# Substitutions in an antibody Fv against a Bacillota tetratricopeptide repeat protein

Target sequence: MTKEQFKEALVEKIGGTSFGDEIIEELTVDFDPQKYAQNAKDKLDDRTGAILGWAHKYYENGEYAKAAAEYEKACVVMKALEAIK

Starting Fv: VH: EVQLQESGPSLVKPSQTLSLTCSVTGVSIRGDIVNWIRKFPGNKFEYMGYITSGGSTSYNPSLKSRISFTRDTSKNQFYLKLNSVTTEDTATYYCAIRGGLIWGAGTTVTVSS VL: DVVMTQSPVSLPVSLGDQASISCRSSQSLLNIFGSNQLHWFLQKPGQSPKLLIYKASNRASGVPDRFSGSGSGTDFTFKISRVEAEDLGVYFCFQNFMPPITFGGGTKLEIK

Structure prediction before any mutation:
Amino acid sequence: MTKEQFKEALVEKIGGTSFGDEIIEELTVDFDPQKYAQNAKDKLDDRTGAILGWAHKYYENGEYAKAAAEYEKACVVMKALEAIK
Amino acid sequence: EVQLQESGPSLVKPSQTLSLTCSVTGVSIRGDIVNWIRKFPGNKFEYMGYITSGGSTSYNPSLKSRISFTRDTSKNQFYLKLNSVTTEDTATYYCAIRGGLIWGAGTTVTVSS
Amino acid sequence: DVVMTQSPVSLPVSLGDQASISCRSSQSLLNIFGSNQLHWFLQKPGQSPKLLIYKASNRASGVPDRFSGSGSGTDFTFKISRVEAEDLGVYFCFQNFMPPITFGGGTKLEIK
């Protein structure tokens, strides 16, 4: 898979929002055709931890709109994983 | 060959601002979340916070808003500022990526008169 | 915050002994991908952390097979099958399941 093919797959799944576009750049900027899938999974694991951790903290503090915003980011990450296979 | 190297003063006086740099080679800082972590004398680690690949920051509340992170993508560097330091800020400071799986070499900072 | 409880604090051994270190978390570290976000590193005086085991059971590159990790959820174990002199130092577990990253209190492996 080429960098452009990988980027096109990501854009299809998560493109068009500020966060989605941030994830696309994060996953493509150091593209390696042999390691890109594992690198992407490792980076998305890290993002998932931060996203769900903040969602939990916001929810416990009664900051429900902020918690919901973090869950929306988690959905973006899950869609990005579909592009990686 | 991803490498992170922290740099800055080894001695800072109380009430001053500590400024540190994390220089990154082997990857673009636009491709990783960078964490700042410090180790106190006595083997106690404290997580300071992170800056995302897009430049958004999150800080440990324990630092009472004394801390800020910035970056320069053209130099591939991250910066830490810690205001109003005391002797309790004496520590070895690390930057780390990939959730703490890749660490910098560390830079030791002593806060003393 | 996730509390990491590591034991023992000190582990005196003879060379060639097995060593075993426990790490427990205040909540599950198993993420939605089925990966435990619990890691082990060794730090010797004046050195940066050296990653040994990541995601509970995977050896990092260049780490000898006498080092192993096991466990899931909240209860994790790190083992050295035969302690060598180069293994002495302070071992830490840490979690990156959610911010802030939190660390165990450390286990000093030393010759008795």

The site on this tetratricopeptide repeat protein was mostly helical. It included acidic residues (Glu22, Glu25, Glu26, Asp42, Asp45, Asp46), basic ones (Lys43, Arg47, Lys57) and hydrophobic ones (Leu52, Trp54, Met78), with Asp30 in a loop.

Binder residues carry H: or L: for the heavy or light chain, target residues have no prefix, and numbering is sequential along each chain. The structures and binding outcomes were all computed, with no affinity measurements behind them.

## Round 1: L:methionine 98 to glutamine

L:Met98, in CDR-L3, rested against Gly53. With glutamine, the target was predicted to be held about equally tightly, so methionine stayed. Glutamine made the same contact, suggesting that it did not require a nonpolar side chain.

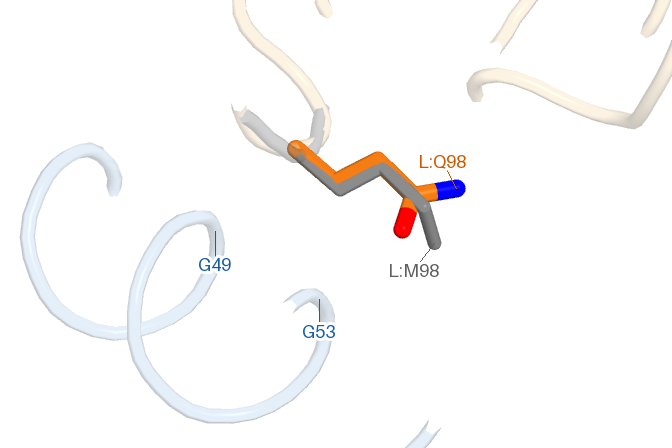
L:Met98 to glutamine near Gly49 and Gly53, with the old side chain gray, the new one orange and target residues blue. Throughout, dashed lines are the polar contacts of just the one model drawn; the text counts only contacts that most of the models share.

## Round 2: H:isoleucine 33 to leucine

H:Ile33, in CDR-H1, lay against Arg47. Predicted binding after the substitution was on par with the best design so far, and isoleucine remained. Leucine only grazed Asp46 and Arg47, so the exact hydrophobic shape seemed to matter little.

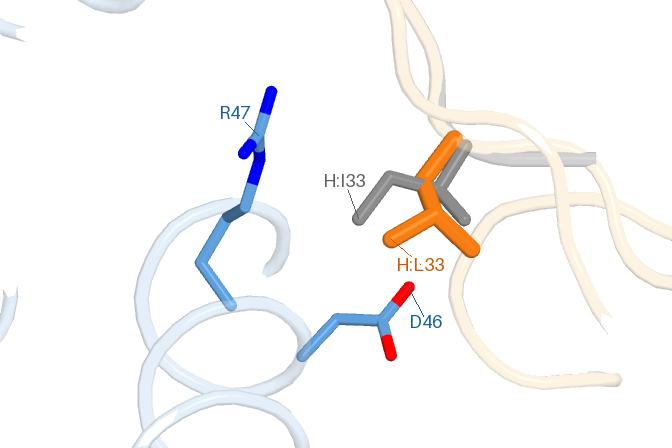
H:Ile33 to leucine beside Asp46 and Arg47.

## Round 3: L:phenylalanine 33 to leucine

L:Phe33, in CDR-L1, contacted Asp45 and Leu81. With leucine, recognition of the target was expected to improve, and the substitution was kept.

Leucine retained both contacts and added Leu44, Val77 and Met78, probably fitting this hydrophobic patch better than the flat ring. Elsewhere, H:Ile33 settled against Asp46, L:Gln37 against Asp45 and L:Phe97 against Leu52.

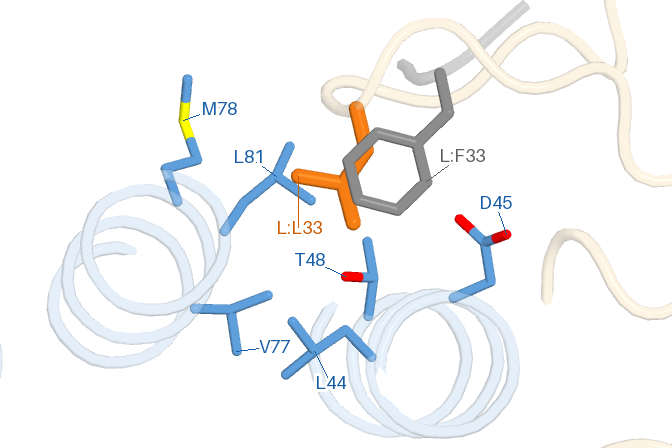
L:Phe33 to leucine among Leu44, Asp45, Val77, Met78 and Leu81.

## Round 4: L:glutamine 37 to arginine

L:Gln37, in CDR-L1, touched Asp45 and hydrogen-bonded to it. Arginine was predicted to hold the target more tightly and was carried forward.

It formed salt bridges with Asp45 and Asp46, and pairing its positive charge with these neighbouring carboxylates likely explained the gain. Among other shifts, H:Thr52 gained a hydrogen bond to Glu22 and L:Asp1 a salt bridge to Lys57.

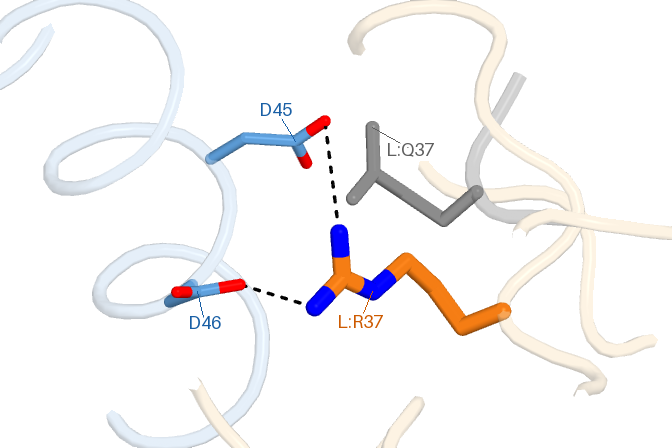
L:Gln37 to arginine beside Asp45 and Asp46.

## Round 5: L:arginine 37 to proline

L:Arg37 bridged Asp45 and Asp46. With proline, computed binding was far worse than that of the best design so far, and arginine stayed. Proline made no lasting contact, and nearby L:Ser35 lost its hydrogen bond to Asp45. Losing the charge was the likely cause, perhaps compounded by backbone strain.

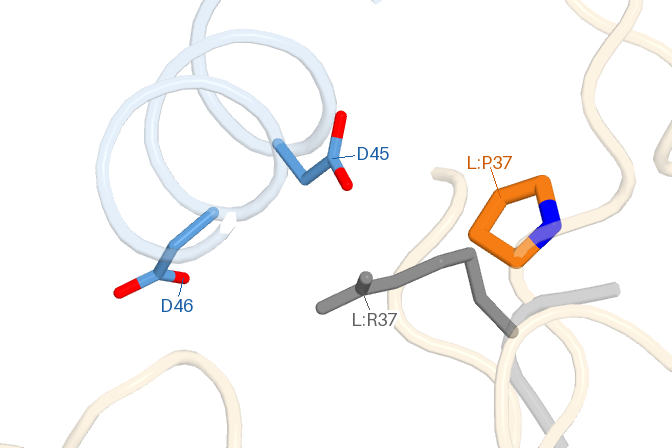
L:Arg37 to proline beside Asp45 and Asp46.

## Round 6: L:arginine 37 to asparagine

Asparagine next replaced L:Arg37 opposite the same aspartates. Recognition was predicted to deteriorate sharply, and the substitution was dropped. Asparagine only brushed Asp45, suggesting that polarity could not make up for lost length and charge.

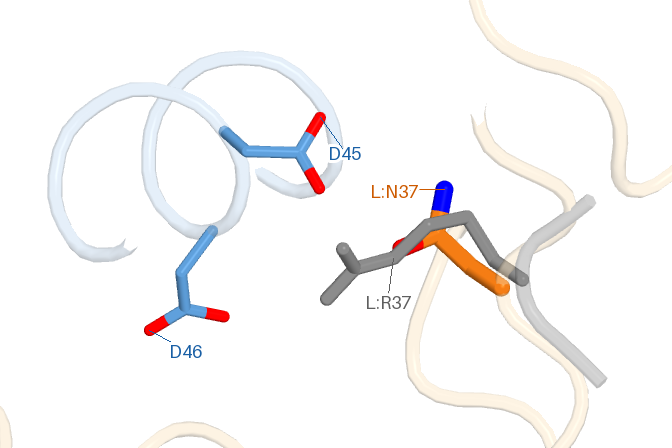
L:Arg37 to asparagine beside Asp45 and Asp46.

## Round 7: H:tyrosine 50 to threonine

H:Tyr50, in CDR-H2, hydrogen-bonded to Trp54. With threonine, the modelled hold on the target was about the same, so tyrosine remained. Threonine had no stable contact, implying that the hydrogen bond contributed little.

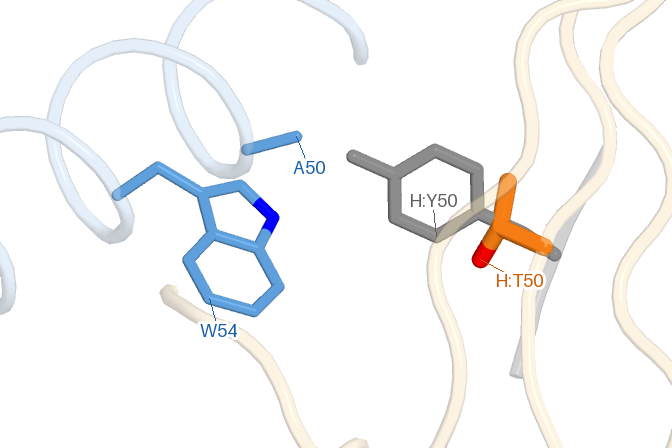
H:Tyr50 to threonine near Ala50 and Trp54.

## Round 8: H:glycine 54 to asparagine

H:Gly54, in CDR-H2, lightly touched Glu22. Predicted binding with asparagine was worse than that of the best design so far, and glycine stayed. Asparagine lay against Glu22 and hydrogen-bonded to it, but H:Thr52 lost its own bond there. The exchange may have been a poor one, or the loop may have needed glycine's flexibility.

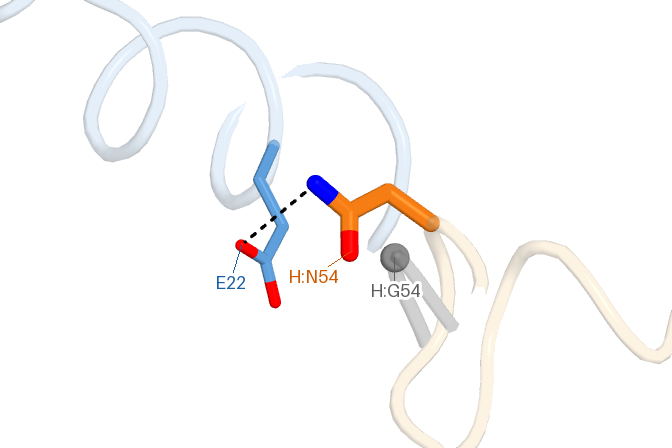
H:Gly54 to asparagine beside Glu22.

## Round 9: H:serine 53 to leucine

H:Ser53, in CDR-H2, sat against Glu26 and hydrogen-bonded to both it and Arg47. With leucine, recognition was expected to deteriorate greatly, so serine was retained.

Leucine found no steady partner, and in CDR-H1, H:Ser28 lost Val29 and Asp30 while H:Gly31 lost Lys43. Replacing a small hydroxyl with nonpolar bulk probably unseated both loops.

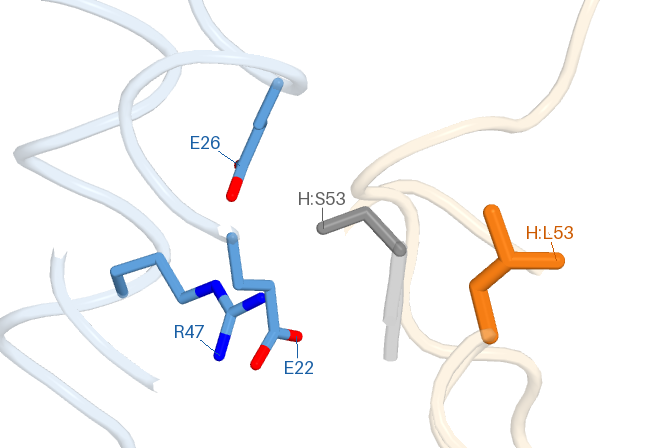
H:Ser53 to leucine near Glu22, Glu26 and Arg47.

## Round 10: L:arginine 37 to serine

L:Arg37 still paired with Asp45 and Asp46. With serine, the target was predicted to be held far more weakly, and arginine stayed. Serine made no persistent contact, and the L:Ser35 bond to Asp45 disappeared, again pointing to a need for reach and positive charge.

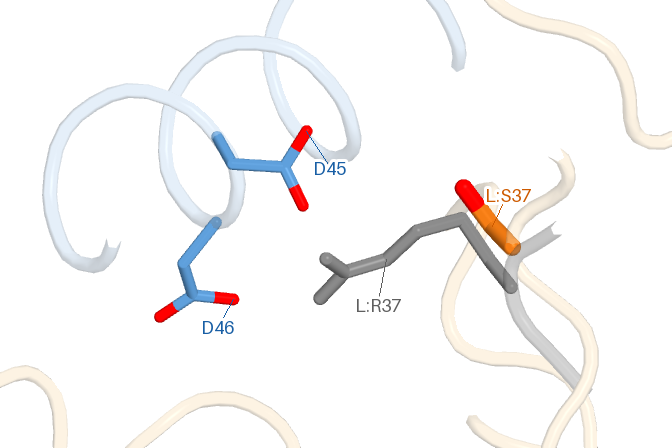
L:Arg37 to serine beside Asp45 and Asp46.

## Round 11: L:phenylalanine 97 to leucine

L:Phe97, in CDR-L3, only skimmed Gly49 at this stage. Computed binding with leucine fell below that of the best design so far, so phenylalanine remained. Leucine grazed Gly49 and Ala50, and these contacts did not explain the loss.

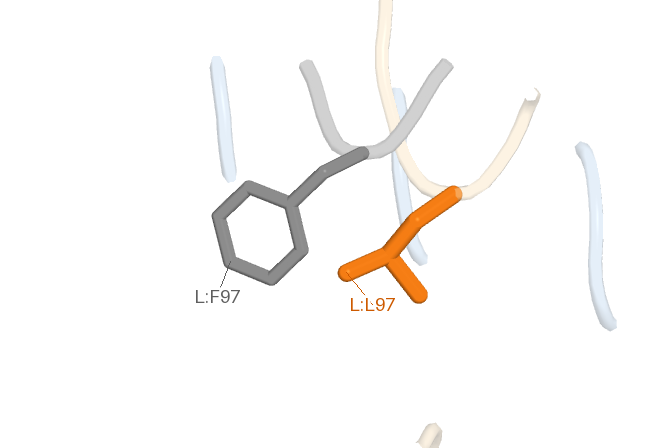
L:Phe97 to leucine, with no target residue close enough to be drawn.

## Round 12: H:leucine 101 to lysine

H:Leu101, in CDR-H3, had no consistent contact with the target. With lysine, recognition was predicted to improve, and the substitution was adopted.

Lysine formed a salt bridge with Asp42, and H:Arg98 came against Lys43. The new charge pair apparently outweighed the loss of polar contacts from H:Thr52, L:Asp1 and L:Asn31.

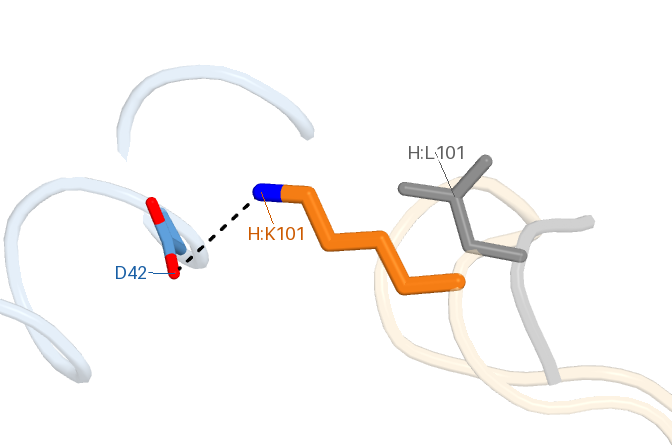
H:Leu101 to lysine beside Asp42.

## Round 13: H:serine 28 to histidine

H:Ser28, in CDR-H1, touched Val29 and hydrogen-bonded through its backbone to Asp30. Histidine was expected to hold the target about as tightly and was not kept. It preserved those contacts and added packing and a hydrogen bond to Asp30, perhaps too exposed to water to count for much.

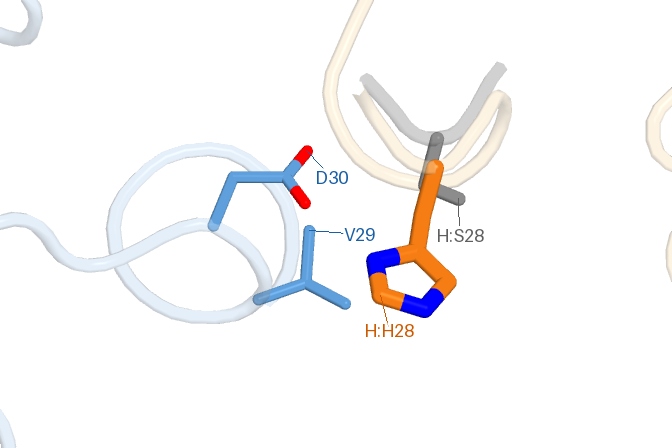
H:Ser28 to histidine beside Val29 and Asp30.

## Round 14: H:isoleucine 33 to lysine

H:Ile33 still rested on Arg47. Predicted binding with lysine was better than that of the best design so far, and it was carried forward.

Lysine lay against Asp46 and formed a salt bridge, which leucine could not have offered, so charge was the likely benefit. The H:Gly99 backbone also bonded to Asp46, and H:Ser58 took over hydrogen bonding to Trp54 as H:Tyr50 moved against Ala50.

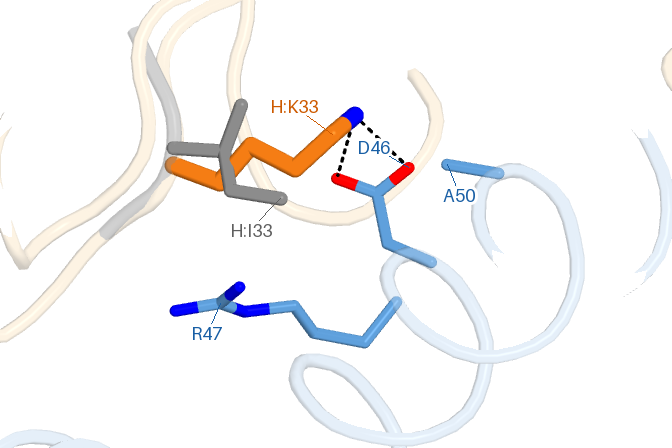
H:Ile33 to lysine near Asp46, Arg47 and Ala50.

## Round 15: H:tyrosine 50 to arginine

H:Tyr50 now leaned on Ala50. With arginine, modelled recognition deteriorated, and tyrosine stayed.

Arginine found no stable partner. H:Lys33 lost its packing against Asp46, and the hydrogen bonds from H:Ser58 and H:Gly99 disappeared. Since threonine had been tolerated earlier, the likelier problem was a long, unpaired cation disturbing its neighbours.

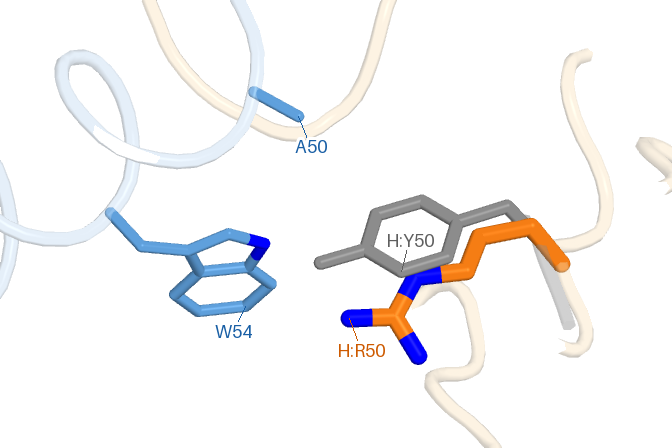
H:Tyr50 to arginine near Ala50 and Trp54.

## The substitutions combined

The best design came from round 14 and carried L:Leu33, L:Arg37, H:Lys101 and H:Lys33. It was predicted to bind far better than the starting Fv, with a confidently modelled interface.

Final Fv: VH: EVQLQESGPSLVKPSQTLSLTCSVTGVSIRGDKVNWIRKFPGNKFEYMGYITSGGSTSYNPSLKSRISFTRDTSKNQFYLKLNSVTTEDTATYYCAIRGGKIWGAGTTVTVSS VL: DVVMTQSPVSLPVSLGDQASISCRSSQSLLNILGSNRLHWFLQKPGQSPKLLIYKASNRASGVPDRFSGSGSGTDFTFKISRVEAEDLGVYFCFQNFMPPITFGGGTKLEIK

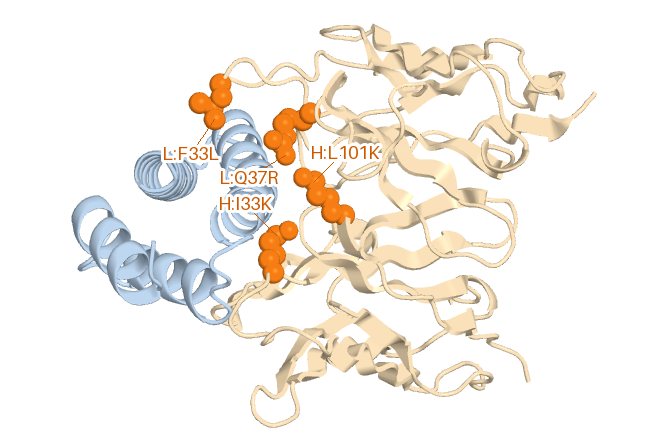
The final complex, with the target pale blue, the binder pale orange and side chains that differ from the start as orange spheres.

## What this target wants from a binder

The predictions favored long, positive side chains facing the acidic helix surface. In the final model, H:Lys101 paired with Asp42, L:Arg37 with Asp45 and H:Lys33 with Asp46. They also favored an aliphatic side chain at L:33, where leucine ended against Leu52 and Met78, and a small hydrogen-bonding one at H:53, facing Glu26 and Arg47. H:Gly54 and L:Phe97 were each preferred to the one alternative tried, while L:98 and H:28 each tolerated a change.

The costliest choices in the predictions were short, neutral residues at L:37 and nonpolar bulk at H:53. Positive charge without an acidic partner, as with arginine at H:50, was also disfavored.